# Editing a minibinder against a DUF1330 domain-containing protein

The starting design was a 74-residue helical minibinder that rested its first two helices on a DUF1330 domain-containing protein from Acidobacteriota.

Target: MAWKHSRSPWPRPRARAPATGATCRSIALKTQFDPDDSQFATLRGLDPDAPVAALNLFQFNDRARYAPGDEEYGTEAAEVSGQEAFQRYAASAGQVLADLGGHVAFTTMVDQVMIGPSDPPWHVAAIMVFPSRRAFIEMTMNPEFRAASRHRKAGLANHYQVHLNGAPWVEG

Starting design: SRRRSRRLRRYLDFQLREAERAVRAGDDENFNYIGFILSLAAESYKNSSPELRRLIREAVRRFRRIRRRRRRRQ

Predicted structure:
Amino acid sequence: MAWKHSRSPWPRPRARAPATGATCRSIALKTQFDPDDSQFATLRGLDPDAPVAALNLFQFNDRARYAPGDEEYGTEAAEVSGQEAFQRYAASAGQVLADLGGHVAFTTMVDQVMIGPSDPPWHVAAIMVFPSRRAFIEMTMNPEFRAASRHRKAGLANHYQVHLNGAPWVEG
Amino acid sequence: SRRRSRRLRRYLDFQLREAERAVRAGDDENFNYIGFILSLAAESYKNSSPELRRLIREAVRRFRRIRRRRRRRQ
Repeated sequence: MAWKHSRSPWPRPRARAPATGATCRSIALKTQFDPDDSQFATLRGLDPDAPVAALNLFQFNDRARYAPGDEEYGTEAAEVSGQEAFQRYAASAGQVLADLGGHVAFTTMVDQVMIGPSDPPWHVAAIMVFPSRRAFIEMTMNPEFRAASRHRKAGLANHYQVHLNGAPWVEG
Repeated sequence: SRRRSRRLRRYLDFQLREAERAVRAGDDENFNYIGFILSLAAESYKNSSPELRRLIREAVRRFRRIRRRRRRRQ
């Protein structure tokens, strides 16, 4: 073997779809719609009384992608755009947020990614303001919010959520 | 307050019903997610009123019983 630099940098196994998934996790995250263990652990260590501003980036599916267990699956209700499906979630999520003392600071279209990867092609940015981290945790426990999550997962191709210090957003 | 305690009880009872469903369906991902949510609730309410803390402790005990039954079926 005389050529060390002639080796392909590409993964050897062609038949490993799970290896492709693992590669996505190590280089580009596979689509994630719920916090992972590490993200939950970090959240658990933070002050529950501190306000939170959740910065969201959303990429919609062209068409809604309801799962076999969803009541919409295989019905006319599933024959909508990704954005229409997401709107079903946003309506419920907005009400739950308000009931817990929070609000949406803004929702607006993304014109472009100016710095960073342009994939995913983000469509909408929103900031949800929680009066406390405990309120965010309560939202995740709310039955209506939990039921509405199927619409979010059906409507979104990708989702990023970053929690920011909420104090600038809740005080006048 | 009575309103906050009633809301928390409703939320916790829902999570526990969903945990039972997850075990019956073999839905390990959702079962583990519920466990993490309950852990977050326990930590976030540790300095709350005795009533709220009691609700959380009861929910955690109920979840642990479900988890033990789940392990026996495996």

Binder helix 1 lay along the target's E138 to R146, with binder Y11 packed against target E138, M141, N142 and P143. Helix 2 set binder Y33, F36, I37 and L40 around target F40, and binder E43 beside target R44. Every structure and binding outcome described here was computed, not measured.

Each trial edited the best binder so far, called the parent, and was compared with it.

## Trial 1: E43→I

E43→I was predicted to impair binding, and the parent was kept. Glutamate had packed against target R44 and formed a salt bridge with it, whereas isoleucine only packed. A polar side chain probably suited this charged neighbor better than a hydrocarbon.

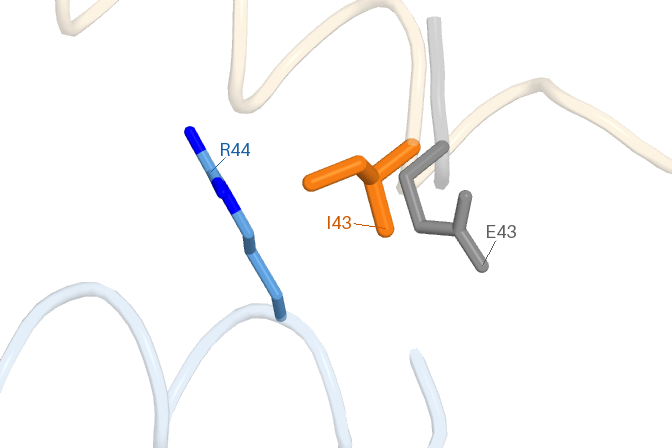
E43→I beside target R44, with the old side chain gray, the new one orange and target residues blue. Here and below, any dashes link polar atoms that lie close in one sampled model; a bond that most other predictions lack is treated as absent in the text.

## Trial 2: F36→N

F36→N gave a large predicted gain and became the parent. Phenylalanine had lain against target D37 and F40. Asparagine still touched F40 but also hydrogen-bonded to D37, as binder N32 now did too. Offering the carboxylate a donor in place of a nonpolar ring plausibly explained the gain, which came even though binder E43 lost its salt bridge.

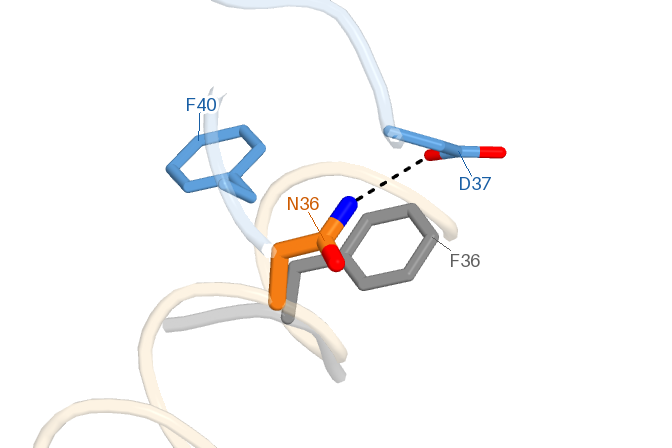
F36→N with target D37 and F40.

## Trial 3: R2→Q, Q15→N, N30→E and I37→L

Together, R2→Q, Q15→N, N30→E and I37→L were predicted to stabilize the complex, and all were carried into the new parent. Binder E30 turned a hydrogen bond with target R146 into a salt bridge, while L37 extended its position's packing from target F40 to T140 and M141. Binder N15 preserved the hydrogen bonds to R146 and the M141 backbone, and position 2 remained out of steady contact. Charge pairing and fuller packing may both have helped, but no edit was isolated.

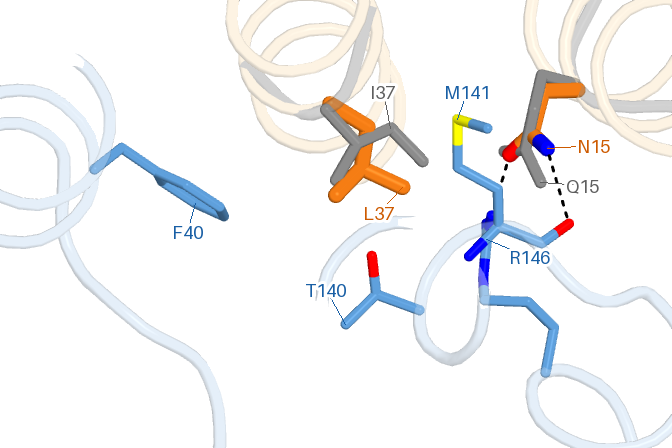
I37→L and Q15→N with target F40, T140, M141 and R146.

## Trial 4: R7→D, Y11→V, F14→Q and N15→F

The combination of R7→D, Y11→V, F14→Q and N15→F ranked far lower and was discarded. Binder position 7 lost its contact with target L100 and its salt bridge to E138. Valine reached target M141 and P143 but no longer E138 or N142, and glutamine left target R146. Binder F15 packed where asparagine had hydrogen-bonded. The loss probably reflected this broad weakening of helix 1's hold.

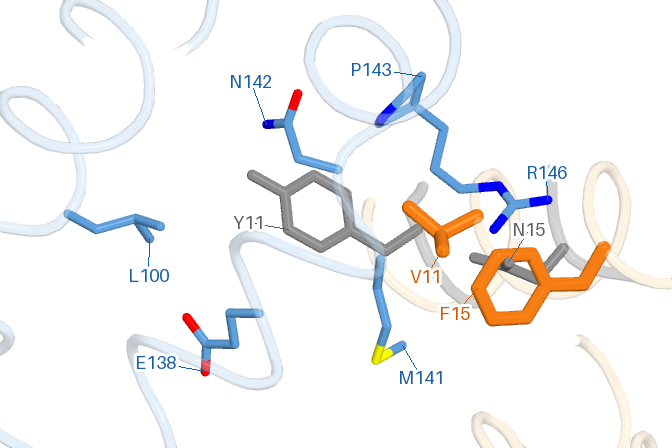
Y11→V and N15→F with target L100, E138, M141, N142, P143 and R146.

## Trial 5: S39→A

S39→A left predicted binding about the same, so the parent stayed. Serine's hydroxyl had hydrogen-bonded to target R44, which alanine only grazed. That bond apparently contributed little, as often happens when water can replace a polar partner.

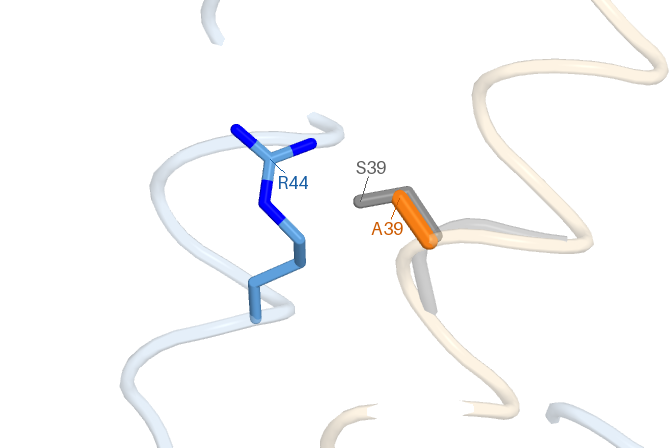
S39→A beside target R44.

## Trial 6: R10→A, N36→F, S44→W and Y45→V

A large predicted loss followed R10→A, N36→F, S44→W and Y45→V, and none was kept. Alanine gave up the salt bridge to target E144, and valine lost hold of target R134 and E138. Binder W44 spread over target L43, P48, R133, R134 and I137, but the added packing did not rescue the set. With phenylalanine back at 36, both binder N32 and position 36 lost their hydrogen bonds to target D37. Trial 2 made that reversal a likely contributor.

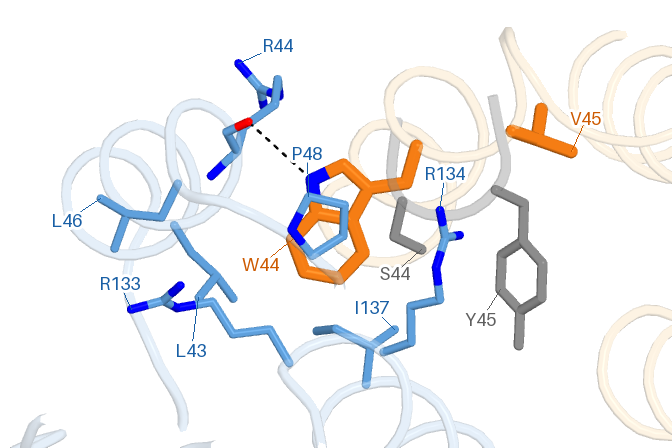
S44→W and Y45→V with target L43, R44, L46, P48, R133, R134 and I137.

## Trial 7: F14→Y, E30→D, S44→A and L52→I

With F14→Y, E30→D, S44→A and L52→I, the design ranked level with the parent and did not replace it. Tyrosine packed on target P143 and R146 as phenylalanine had, and the shorter acid still paired with R146. Alanine lost contact with target P48 but kept the backbone hydrogen bond to R134. Binder position 52, in helix 3, made no steady contact. The main interactions seemed to survive these conservative edits.

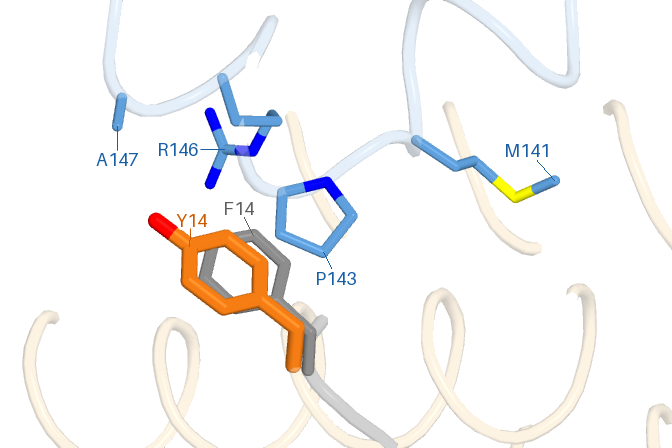
F14→Y with target M141, P143, R146 and A147.

## Trial 8: F14→Y, Y33→H, S44→A and E58→R

F14→Y, Y33→H, S44→A and E58→R produced no clear predicted change and were set aside. Binder positions 14 and 44 behaved as before, and 58 stayed off the interface. Histidine retained tyrosine's packing on target D34 and F40 but not on R146, which binder L37 now touched in place of M141. A smaller ring thus appeared adequate at 33.

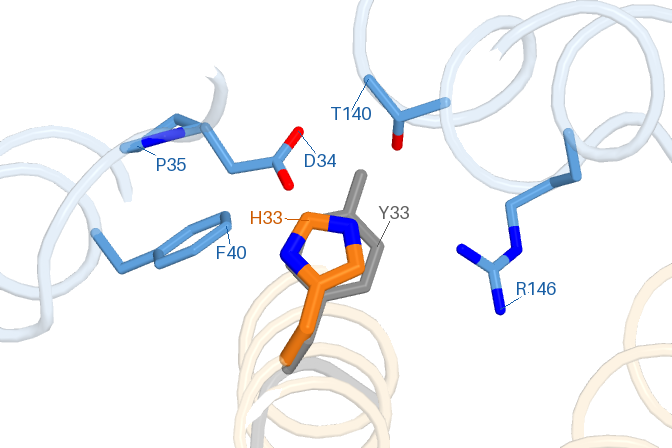
Y33→H with target D34, P35, F40, T140 and R146.

## Trial 9: E29→R

The charge reversal E29→R ranked about the same, leaving the parent in place. Glutamate had formed a salt bridge with target K30, while arginine found no steady partner. The pairing with this loop lysine was apparently dispensable.

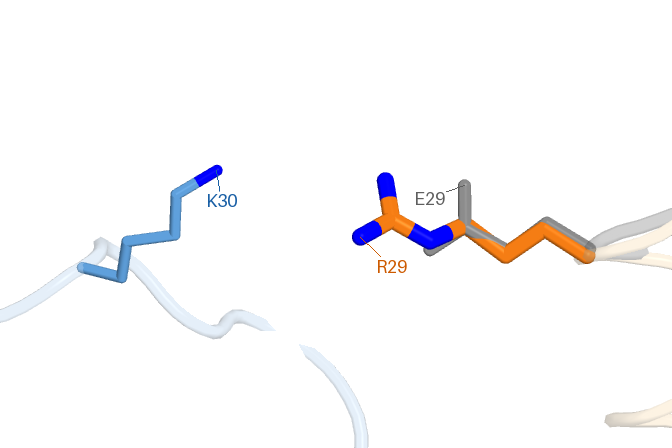
E29→R near target K30.

## Trial 10: Y45→F

Predicted binding was essentially unchanged by Y45→F, which was not adopted. Removing the hydroxyl removed a hydrogen bond to target E138, but the ring still packed on R134 and E138. Whatever this position contributed probably came from the ring.

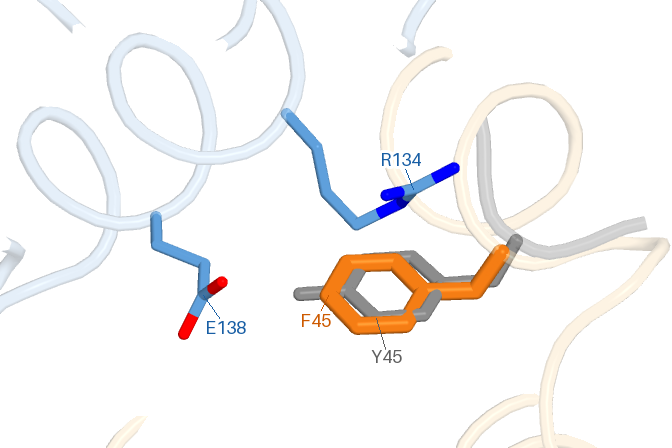
Y45→F with target R134 and E138.

## Trial 11: Y33→P

Y33→P was predicted to destabilize the complex and was dropped. Proline made none of tyrosine's contacts with target D34, F40 and R146. Nearby, binder E30 lost its salt bridge, N32 its hydrogen bond and L37 its contact with target F40. Proline lacks the backbone NH that a helix uses, so it may have disturbed helix 2 as well as removing the aromatic ring.

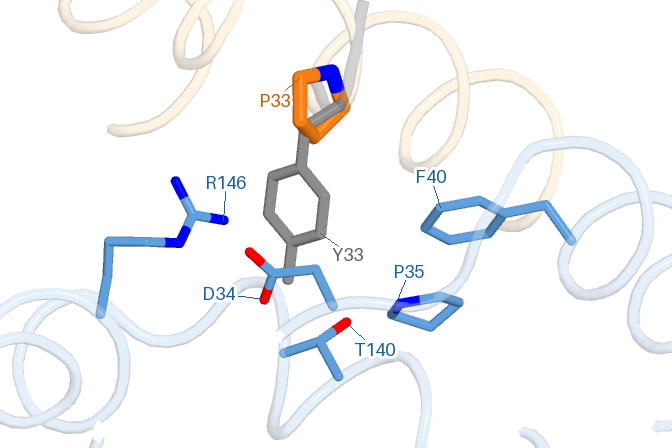
Y33→P with target D34, P35, F40, T140 and R146.

## Trial 12: Y11→V, F14→W, N15→E and N32→R

Y11→V, F14→W, N15→E and N32→R were predicted to impair binding severely, so the parent remained. Binder E15 and R32 formed salt bridges with target R146 and D37, respectively, and W14 kept its position's packing. However, valine touched only target M141, position 15 lost its hydrogen bond to that residue's backbone, and binder R10 parted from target E144. The new charge pairs seemingly could not offset these losses, though no single edit could be blamed.

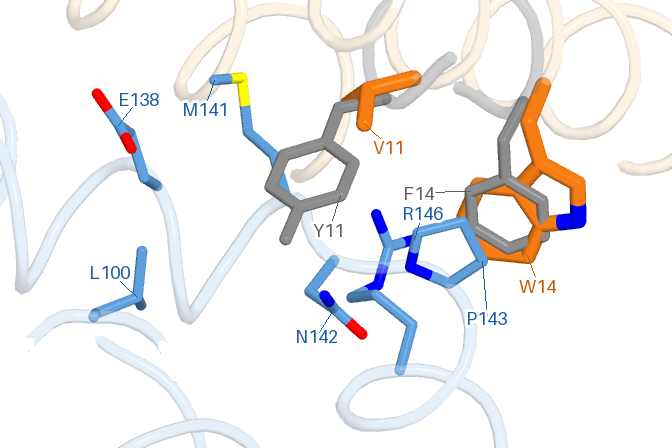
Y11→V and F14→W with target L100, E138, M141, N142, P143 and R146.

## Trial 13: R7→N, N15→W, E29→N and S39→W

The set R7→N, N15→W, E29→N and S39→W was predicted to be roughly neutral and was not retained. The asparagines gave up the salt bridges to target E138 and K30, while binder W39 packed on target R44. Binder W15 packed on target M141 and R146 and still hydrogen-bonded to the M141 backbone, something tryptophan's ring NH permits and phenylalanine's side chain does not. Either the lost bridges mattered little or the new packing compensated.

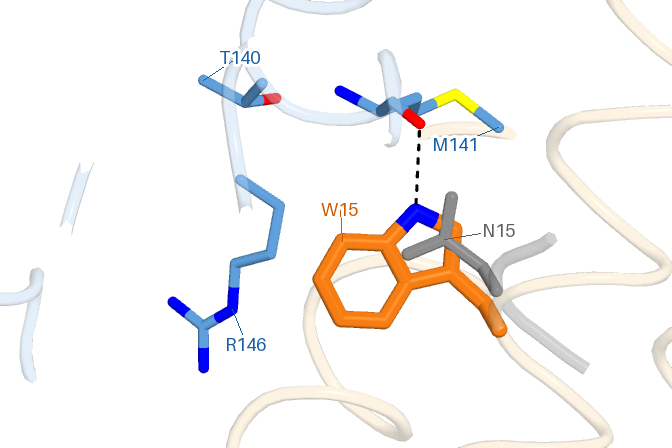
N15→W with target T140, M141 and R146.

## Trial 14: F14→L, Y33→V, L37→F and L40→M

F14→L, Y33→V, L37→F and L40→M were predicted to destabilize the complex greatly and were rejected. Binder L14 and V33 both lost target R146, V33 also lost F40, and F37 no longer reached M141. Methionine kept leucine's contacts. Binder E30 gained a salt bridge to target K153 but came close to the like charge of D34. Removing both rings from around R146 was one plausible cause among several.

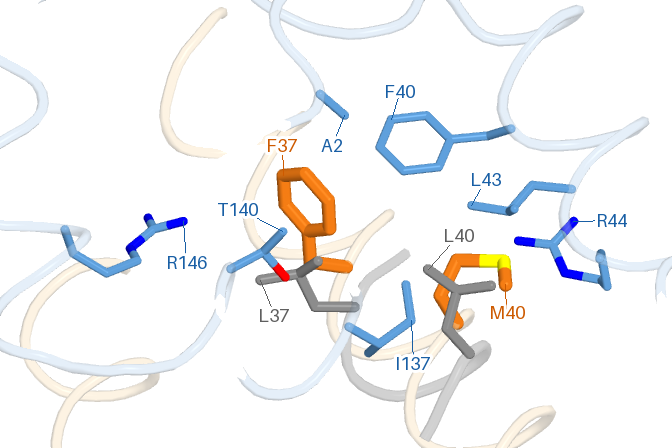
L37→F and L40→M with target A2, F40, L43, R44, I137, T140 and R146.

## Trial 15: F14→Y, N32→D, S44→A and S48→G

Neither a gain nor a loss was predicted for F14→Y, N32→D, S44→A and S48→G, and the parent stood. Binder Y14 and A44 repeated their earlier contacts, and loop position 48 had none. Aspartate at 32 lost the hydrogen bond to target D37, suggesting that this bond was secondary while binder N36 was present.

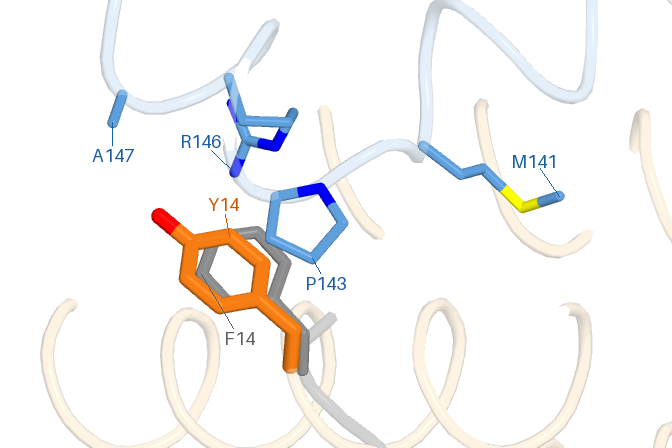
F14→Y with target M141, P143, R146 and A147.

## Trial 16: Y11→L

Y11→L ranked alongside the parent and was not carried forward. Leucine lost the contact with target P143 and the hydrogen bond to N142, but still packed on E138, M141 and N142. The shorter valine had missed E138 and N142 in both of its trials. Reach across this patch may therefore have mattered more than a ring or hydroxyl, although valine was never tested alone.

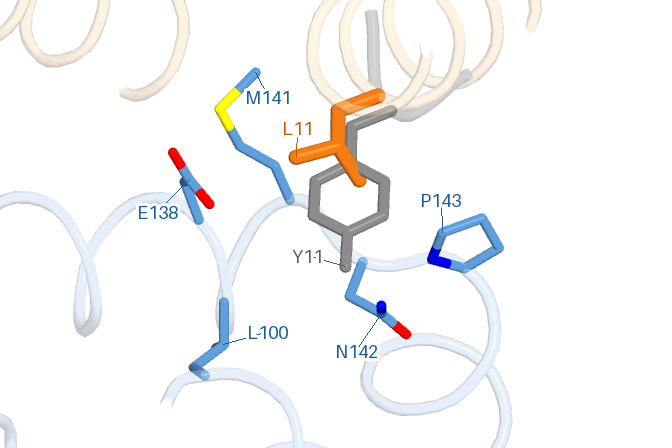
Y11→L with target L100, E138, M141, N142 and P143.

## Trial 17: S44→A

On its own, S44→A made no appreciable predicted difference, and serine was kept. Contact with target P48 disappeared, but the hydrogen bond to target R134 persisted. Because that bond used the binder's backbone, it did not require serine's hydroxyl.

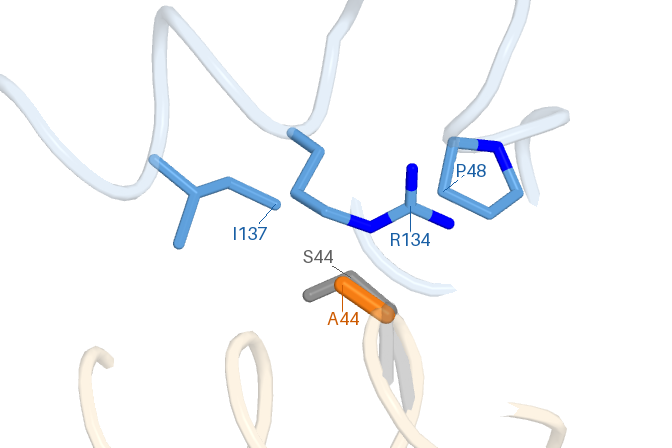
S44→A with target P48, R134 and I137.

## Trial 18: N15→D

N15→D brought a predicted loss and was discarded. Aspartate formed a salt bridge with target R146 but lost the hydrogen bond to the M141 backbone, and binder L37 slipped off M141. Unlike an amide, a carboxylate cannot donate to a backbone carbonyl. The pattern suggested that a donor mattered here: glutamine, asparagine and tryptophan made this bond, whereas phenylalanine, glutamate and aspartate lacked it and appeared only in lower-ranked designs.

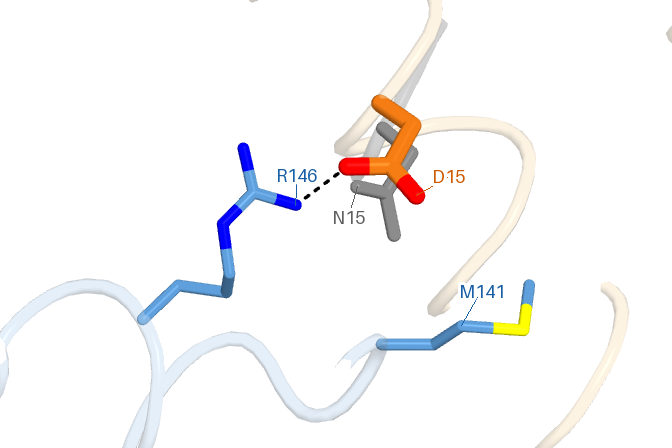
N15→D with target M141 and R146.

## The final design

The best design was the parent established in trial 3, carrying R2→Q, Q15→N, N30→E, F36→N and I37→L. It ranked far higher than the start, and its interface was predicted with confidence.

Final design: SQRRSRRLRRYLDFNLREAERAVRAGDDEEFNYIGNLLSLAAESYKNSSPELRRLIREAVRRFRRIRRRRRRRQ

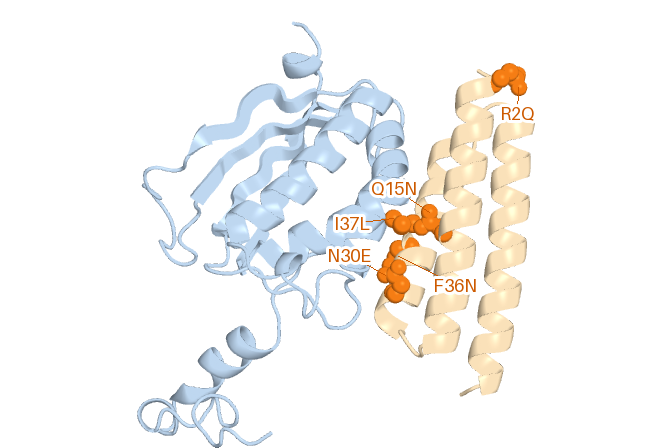
The whole final complex, with the target pale blue, the binder pale orange and side chains that differ from the start shown as orange spheres.

## What this target wants from a binder

The predictions favored hydrogen-bond donors at two binder positions. The clearest was asparagine at 36, facing target D37. The other was an uncharged donor at 15, directed at the backbone of target M141.

Around these, they favored a side chain with the reach of tyrosine or leucine at binder position 11, phenylalanine or tyrosine at 14 against target P143 and R146, and tyrosine or histidine at 33 against target D34 and F40. The best design also placed leucines at 37 and 40 around target F40, and an acid at 30 beside target R146, though these were never tested singly. Binder positions 29, 39 and 44 tolerated the single edits tried, and 45 did not need its hydroxyl.

The predictions argued against phenylalanine at binder position 36, an acid at 15, proline at 33 and isoleucine in place of glutamate at 43. On the weaker evidence of combined edits, they also disfavored valine at 11 and the loss of the rings at 14 and 33. A new salt bridge did not ensure better predicted binding, especially when it displaced a hydrogen bond to the target's backbone.